# A minibinder against a bacterial formylmethanofuran dehydrogenase subunit E domain-containing protein

Target sequence: MIEAPEIFARIYARHGHRCPMSTLGGRLGLAALAALSSPDAELTAVYHNRTCALDGIALTTGCSEENGSLKVTTEGRHVLEIFFSSGEVVEVGLSDNAMQIAGEYRYLSNELEKGWESLSDQERSEREQQKELALDRILPALWQAPDEDLLTIRVGKGAL

Starting binder, 89 residues: RRLSEDEAIERARGMSEDELRGLIREAMRRQGFSGRSERAINRLYNVTSARLGIESAERYERRASRLSPRTRRFYDIYEALLEIVRDRA

In silico complex, binder last:
């Protein structure tokens, strides 16, 4: 089992647990930062779905609802738009492959949580262990995959 | 001898946050960046530390060859950082 790179460990600390969607939020934010023409640029952001990705976006880019630099819409698209003070826009979305991987964990997690209130402490512990084992397999794949496997990236108006 | 690119990546992976931030500042200076604010350093640290966790020389070369001139700016800093590590071996 490999350890989480530091930025993802920080995301999980902020999020409260390990999670594929918050991991993918980190990947969205990192890709957007890599597209910056200036590291010191003023940024604002829009994310088009309210999911755990928001914690990953916030930790990587500094754009959050809490500080007023990020807005969330209800379009249901897994797309981050970063607006630079220069007038440039970077759009980063999750690919179908990224959503498939996150969906597999979501399905498993939902199955393991069925009947949770009626489970003994031991049964809950066993179910949590199964979730952790699945994350031990899934999260390294999300940390290590190339951008083109997980993301779509487009740079708009004001681009060089 | 100078480290290979993969050896430099591995060496940089073992560095502390303070060490990496120092290397980022030096890499930025070598690339002529004047805006070395804490915001810029924090963003570069986030990208650099994540990339070091997953990069190999082969994977880096593949990415760099596909970048536009605009998005290459972060990779220019990353490349400069790795050259500093290679030279200090």
């Amino acid at each position: 089992m490999i350890e989480a790179p530091e930025i993802f460990a920080r995301i999980y600390a902020r999020h409260g647990h390990r999670c594929p969607m918050s991991t993918l939020g980190g990947r969205l934010g990192l890709a957007a930062l890599a597209a910056l023409s200036s590291p010191d640029a003023e940024l604002t952001a829009v994310y088009h779905n309210r999911t755990c990705a928001l914690d990953g976006i916030a930790l990587t880019t500094g754009c959050s609802e809490e500080n007023g630099s990020l807005k969330v819409t209800t379009e249901g698209r897994h797309v981050l738009e970063i607006f630079f003070s220069s007038g440039e826009v970077v759009e980063v979305g999750l690919s179908d492959n990224a959503m498939q991987i996150a969906g597999e964990y979501r399905y498993l997690s939902n199955e393991l949580e069925k009947g949770w209130e009626s489970l003994s402490d031991q049964e809950r512990s066993e179910r949590e262990q199964q979730k952790e084992l699945a994350l031990d397999r899934i999260l390294p794949a999300l940390w290590q995959a190339p951008d083109e496997d997980l993301l779509t990236i487009r740079v708009g108006k004001g681009a060089l | 001898r100078r480290l290979s690119e993969d050896e430099a990546i591995e060496r940089a992976r073992g560095m502390s946050e303070d060490e990496l931030r120092g290397l980022i500042r030096e890499a930025m200076r070598r690339q002529g960046f004047s805006g070395r604010s804490e915001r810029a350093i924090n963003r570069l640290y986030n990208v650099t530390s994540a990339r070091l966790g997953i990069e190999s020389a082969e994977r880096y070369e593949r990415r760099a060859s596909r970048l536009s001139p605009r998005t290459r700016r972060f990779y220019d800093i990353y490349e400069a950082l790795l050259e500093i590590v290679r030279d200090r071996a």

The site on the target runs from a helix bearing Leu30, Leu33 and Ala34 into a loop containing Pro39 and Asp40. It also takes in the N-terminal stretch from Pro5 to Arg10 and the segment from Trp143 to Glu148. The binder lays helix 3 across this surface, with helices 2, 4 and 5 making further contacts.

The structures and binding effects described here are all predictions, with no experimental measurement behind them. Each trial mutates the working design, meaning the best binder so far, and is judged against it.

## Helix 3 and the loop leading into it

Trial 1 puts methionine in place of Leu44 and asparagine in place of Ala50. Next to the starting design, this variant is predicted to bind far worse. Originally, binder Leu44 rests on target Pro39 and binder Ala50 on target Leu30, but the variant cannot be placed reliably. A polar amide beside leucine could be costly, as could a more flexible side chain over the proline. We cannot separate the two, and neither is kept.

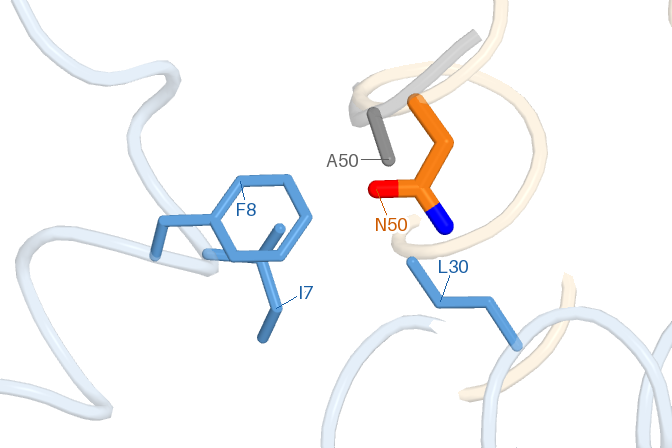
Asparagine (new, orange) in place of Ala50 (old, gray), overlaid on the earlier pose, with target Ile7, Phe8 and Leu30 in blue. Each close-up shows one of several predicted models, with close polar atoms joined by dashes; the text follows the consensus of the predictions, so the two can differ.

Trial 2 has glycine in place of Ser37 and isoleucine in place of Ala40. Once these are in, the binder is expected to hold the target far more loosely. Binder Ser37 normally hydrogen-bonds to target Asp40, while binder Ala40 sits against target Pro39 and Asp40. No convincing complex emerges, but glycine removes the hydroxyl and isoleucine plausibly crowds the target loop. Both are dropped.

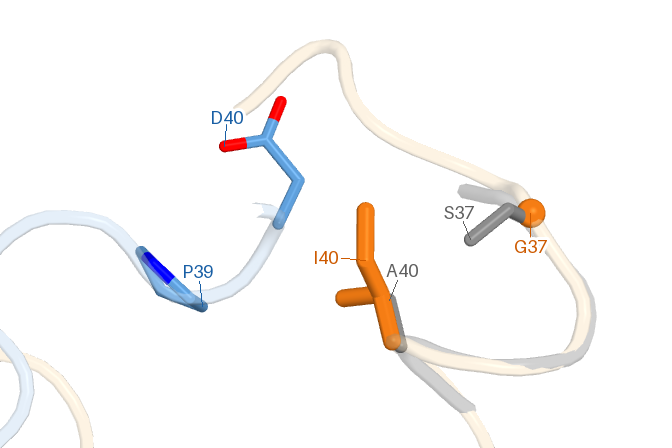
Isoleucine in place of Ala40 and glycine in place of Ser37, with target Pro39 and Asp40.

## The end of helix 3 and helices 4 and 5

In trial 3, with threonine in place of Ile54 and glutamine in place of Thr71, the binder likely ranks above the working design. Binder Thr54 still lies against target Gln144, while position 71 exchanges its contact with target Ala35 for glancing ones with Ala34 and Val155. Elsewhere, binder Arg63 gains a salt bridge to target Asp147, and binder Arg70 a hydrogen bond to target Ser37. The benefit may therefore be indirect, and neither mutation can claim it alone. Both are carried forward.

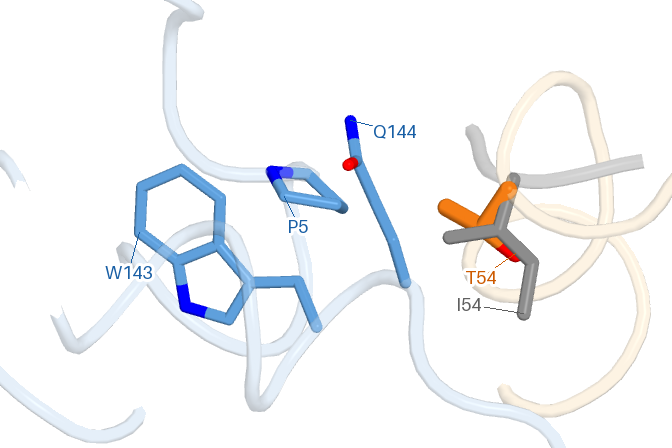
Threonine in place of Ile54, with target Pro5, Trp143 and Gln144.

In trial 4, threonine in place of Ile77 weakens predicted binding. The isoleucine, on helix 5, only grazes target Pro39, and threonine makes no lasting contact. Perhaps even that light nonpolar cover matters, or isoleucine supports the binder's own packing. Ile77 stays.

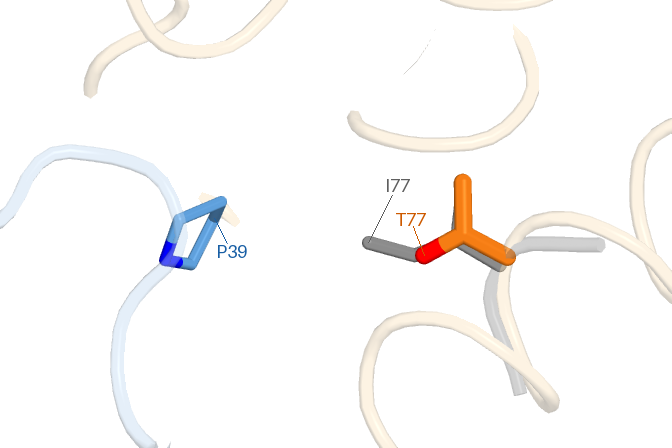
Threonine in place of Ile77, with target Pro39.

When you put tyrosine in place of Arg59 in trial 5, computed affinity falls. The ring, on helix 4, settles against target Pro146, which arginine only brushes, but binder Arg70 loses its hydrogen bond to target Ser37. Removing a positive charge near the target's acidic Asp147 and Glu148 may also outweigh the added packing. Arg59 is retained.

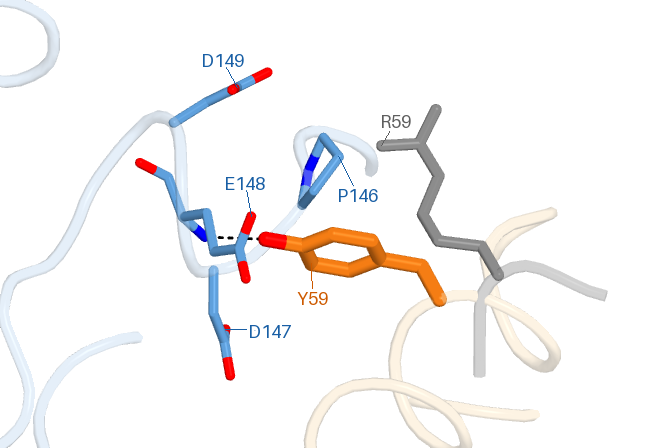
Tyrosine in place of Arg59, with target Pro146, Asp147, Glu148 and Asp149.

## Around the target's Leu33 to Pro39 segment

Trial 6 places tyrosine in place of Gly35 and phenylalanine in place of Arg73. Compared with the working design, the variant is modelled as binding far worse. Binder Gly35 lies in a loop with no regular target partner, whereas binder Arg73 leans on target Ser37 and hydrogen-bonds to its backbone. Phenylalanine cannot make that bond, and tyrosine might distort the loop. Without a trustworthy bound structure both ideas remain conjecture, and the pair is discarded.

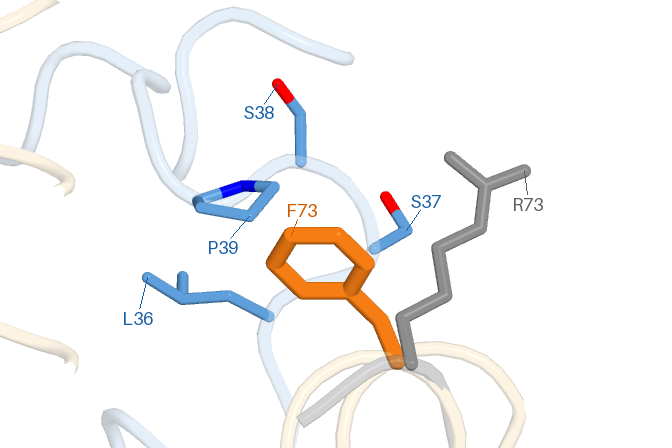
Phenylalanine in place of Arg73, overlaid on the earlier pose, with target Leu36, Ser37, Ser38 and Pro39.

Once glutamate stands in place of Phe74, in trial 7, the binder is predicted to bind far more loosely. The helix 5 ring covers target Leu33, Ala34, Leu36 and Pro39, and the variant finds no well-defined position on the target. Most likely this hydrophobic patch cannot repay the cost of stripping water from a carboxylate, and the ring's packing is lost as well. Phe74 stays.

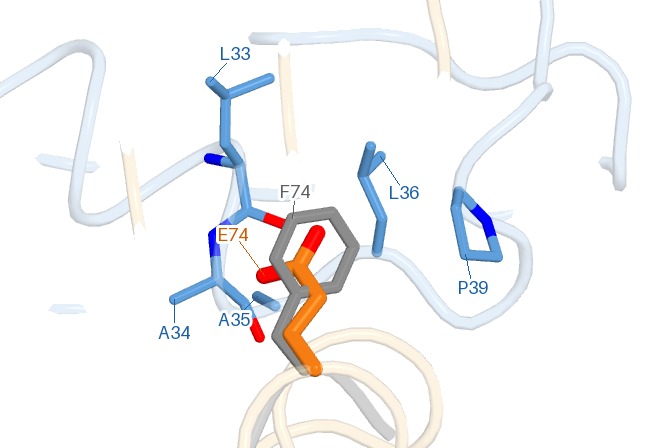
Glutamate in place of Phe74, overlaid on the earlier pose, with target Leu33, Ala34, Leu36 and Pro39.

## Helix 3 beside the target's N-terminus

With alanine in place of Gly53, the trial 8 binder is expected to outrank the working design. Glycine has no persistent contact, while the new methyl group meets target Pro5. Alanine also favors a helix more than glycine does, so both effects may contribute. The gain comes although binder Arg70 and Arg73 lose their hydrogen bonds to target Ser37, and binder Arg51 approaches the like-charged target Arg27. Ala53 joins the working design.

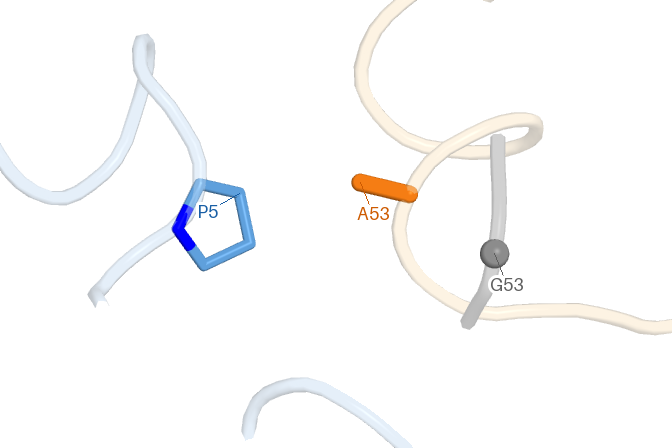
Alanine in place of Gly53, with target Pro5.

In trial 9, valine in place of Ala50 weakens modelled binding. Alanine lightly touches target Ile7 and Leu30, while valine presses against target Phe8 and Leu30. That looks attractive, but a β-branched residue is less comfortable in a helix, and its bulk may shift the binder. Consistent with a shift, binder Thr54 picks up target Gln144 while binder Gln71 leaves target Val155. Ala50 is kept.

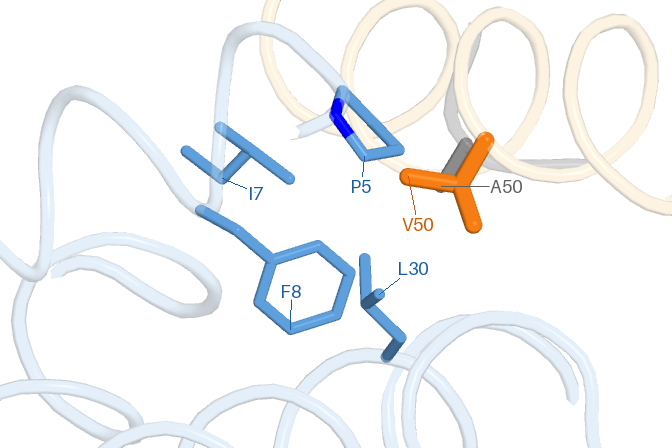
Valine in place of Ala50, with target Pro5, Ile7, Phe8 and Leu30.

## The rim near target Glu88 and positions outside the interface

Put proline in place of Arg70, as trial 10 does, and predicted affinity holds about level. The salt bridge to target Glu88 gives way to faint contacts with target Ala35 and Leu36, and binder Phe74 loses touch with target Leu33. The bridge seems dispensable here, and proline is often tolerated early in a helix. With no gain, the mutation is left out.

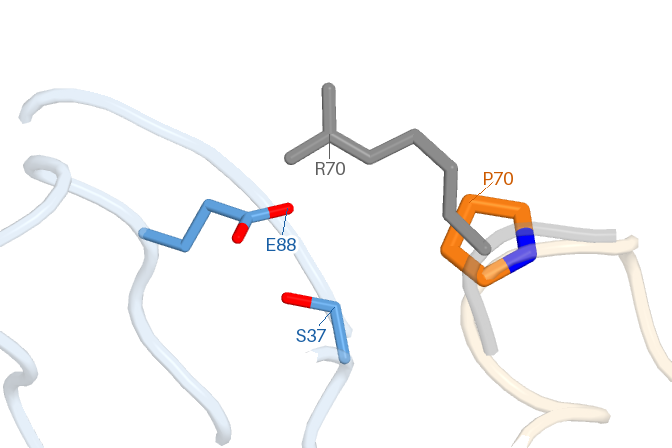
Proline in place of Arg70, with target Ser37 and Glu88.

Trial 11 brings methionine in place of Leu20 and glutamine in place of Glu55. Beside the working design, this variant is computed to bind about equally well. Neither position, one on helix 2 and one in a loop, engages the target steadily before or after, which fits the outcome. Binder Arg39 loses its packing against target Asp40 at no evident cost. The working design is unchanged.

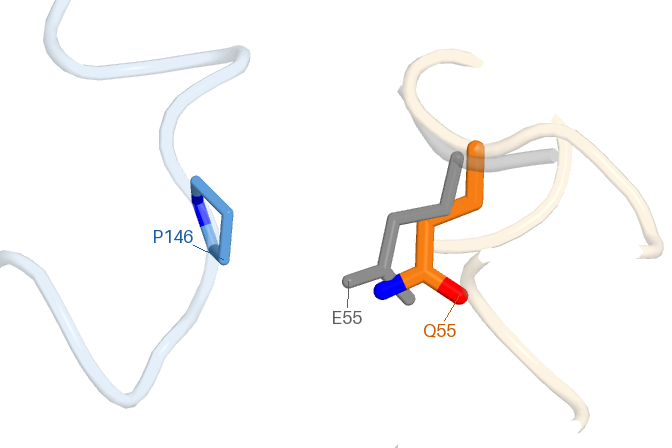
Glutamine in place of Glu55, with target Pro146.

Trial 12 combines methionine in place of Leu20 with proline in place of Arg70. With both installed, the binder is predicted to bind more loosely. Met20 still has no steady target contact, and Pro70 skims target Leu36 and Ser37 instead of bridging to Glu88. These changes resemble those in the two preceding trials and do not explain the decline. Mutations tolerated in separate settings need not be tolerated together, and this pair is dropped.

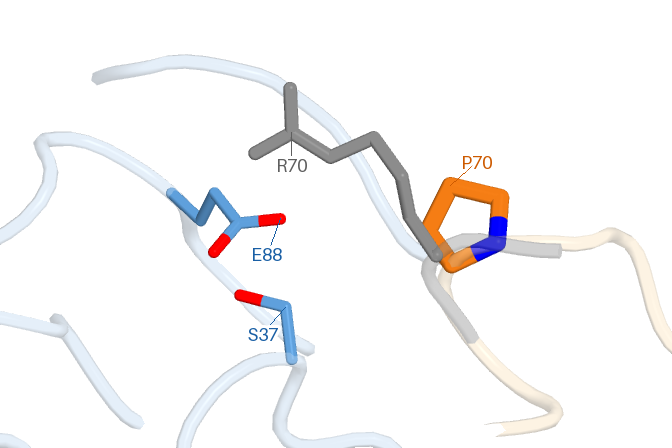
Proline in place of Arg70, with target Ser37 and Glu88.

## Along the binding face of helix 3

With alanine in place of Thr54, the trial 13 binder likely ranks below the working design. Threonine by now rests on target Trp143, whereas alanine contacts target Gln144 instead. Losing the tryptophan contact is a reasonable explanation, since the variant suffers even though binder Arg51 moves clear of target Arg27. Alanine is not taken up.

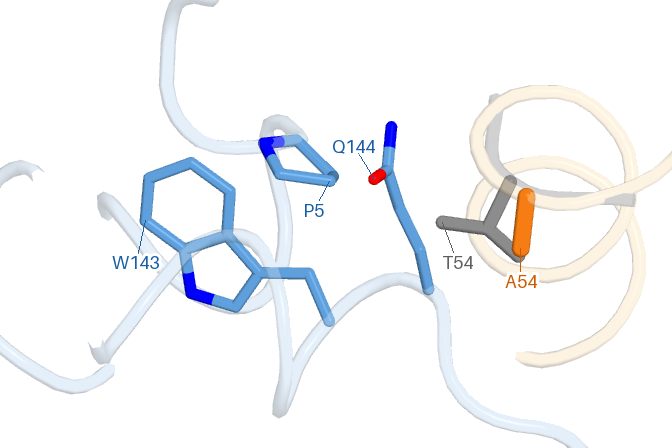
Alanine in place of Thr54, with target Pro5, Trp143 and Gln144.

In trial 14, glutamine in place of Arg43 greatly weakens predicted binding. This arginine lies against target Leu33 and Leu43 and hydrogen-bonds to the backbone of target Pro39 and Ala41. Glutamine keeps only the Leu33 contact, and nearby binder Arg39 loses its packing and backbone hydrogen bond at target Asp40. Arginine's reach and multiple donors appear to secure this whole stretch of target loop, and it stays.

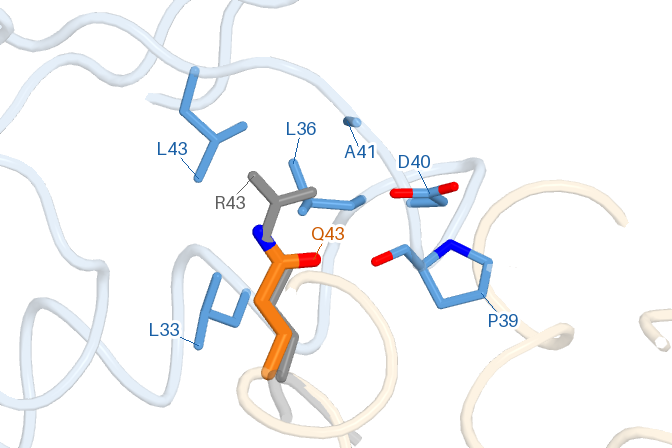
Glutamine in place of Arg43, with target Leu33, Pro39, Asp40, Ala41 and Leu43.

When trial 15 puts isoleucine in place of Ala40 and threonine in place of Val47, computed affinity falls sharply. Binder Ala40 fits against target Pro39 and Asp40, and binder Val47 against target Leu33, but the variant has no dependable bound arrangement. Isoleucine at position 40 also features in the large loss of trial 2, which suggests crowding. It is never tested alone, however, and a hydroxyl against leucine could hurt too. Neither is kept.

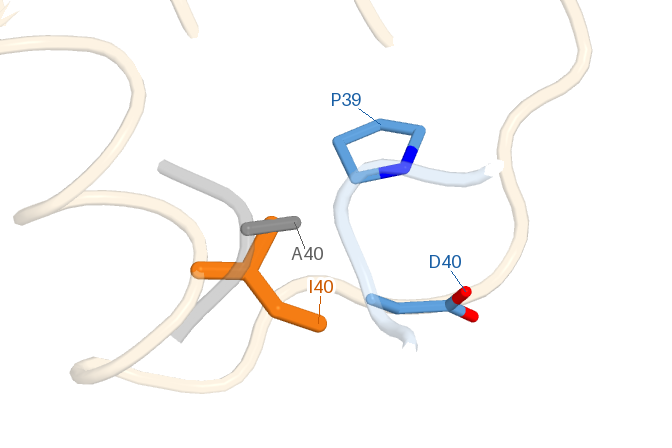
Isoleucine in place of Ala40, with target Pro39 and Asp40.

## Facing the target's C-terminal region

Trial 16 has methionine in place of Arg63. Next to the working design, the variant is expected to bind about as well. Methionine, on helix 4, preserves the packing against target Asp147, although the salt bridges to that residue from binder positions 63 and 51 both disappear. Binder Arg51 also withdraws from target Arg27, so reduced repulsion may compensate, or the bridges may be worth little. Arg63 remains.

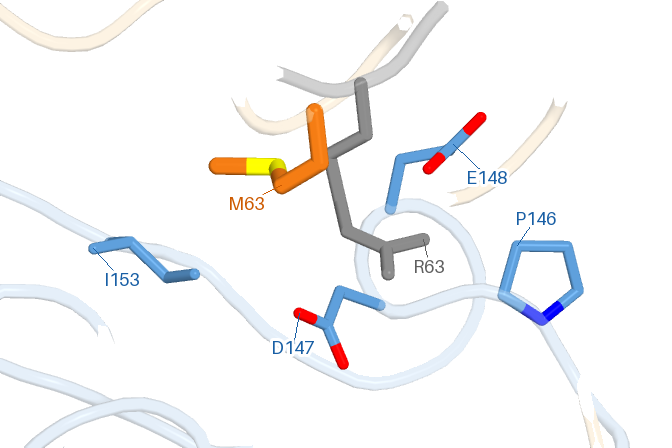
Methionine in place of Arg63, with target Pro146, Asp147, Glu148 and Ile153.

Trial 17 sets valine in place of Thr54 and arginine in place of Glu79. Once both are present, the binder is predicted to bind more tightly. Valine has threonine's shape with a methyl for the hydroxyl, and it contacts target Gln144 as well as Trp143. Position 79, on helix 5, has no steady target contact either way, but the charge reversal could suit the acidic target or alter the binder's stability. Either mutation might be responsible. Both are carried forward, although binder Arg59 loses contact with target Pro146.

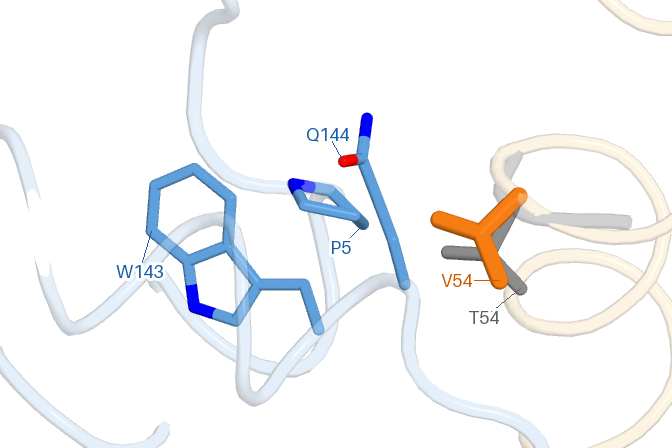
Valine in place of Thr54, with target Pro5, Trp143 and Gln144.

In trial 18, with tryptophan in place of Gln71 and valine in place of Ile77, the binder is expected to rank below the working design. Tryptophan keeps the contact with target Val155 and adds Ala35, while valine gives up the light touch on target Pro39. Binder Arg73 also comes away from target Ser37. The loss at position 77 echoes trial 4, so shortening that side chain is suspect, though tryptophan may contribute. Both are set aside.

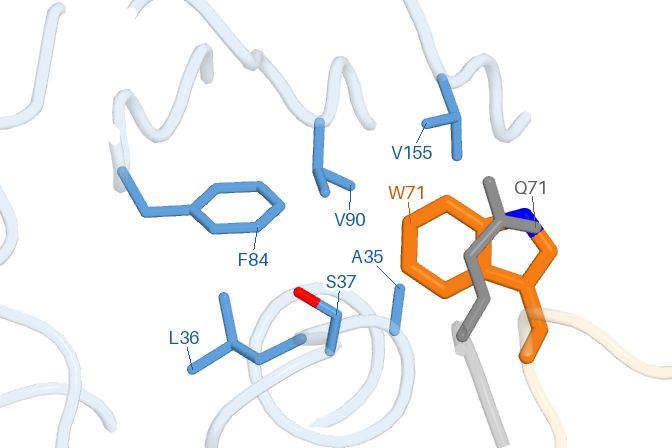
Tryptophan in place of Gln71, with target Ala35, Leu36, Ser37, Phe84, Val90 and Val155.

## The whole interface

The best design is that of trial 17, which differs from the start by Ala53, Val54, Gln71 and Arg79 and is predicted to bind far better.

Final binder: RRLSEDEAIERARGMSEDELRGLIREAMRRQGFSGRSERAINRLYNVTSARLAVESAERYERRASRLSPRQRRFYDIYRALLEIVRDRA

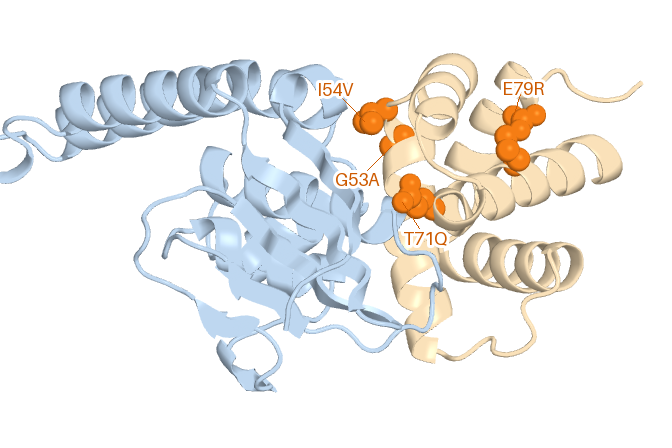
The final complex, with the target pale blue, the binder pale orange and the side chains that differ from the start as orange spheres.

The predictions favor a binder anchored on the target's Leu33 to Leu43 stretch. The clearest requirements are arginine at binder position 43, reaching the target loop's backbone, and a large hydrophobic side chain such as phenylalanine at 74. Binder Ser37, Arg39, Leu44, Val47 and Arg73 surround these anchors, though their individual worth is untested.

Along helix 3, the predictions favor alanine at 50 and 53, probably also at 40, and a medium-sized branched residue such as valine at 54 against target Trp143. They also prefer isoleucine at 77 and arginine at 59, whereas the salt bridges from 63 and 70 each look negotiable. The things to avoid are charge on the hydrophobic patch, shorter side chains at 43 or 77, and extra bulk where helix 3 lies close to the target, even when that bulk adds contacts.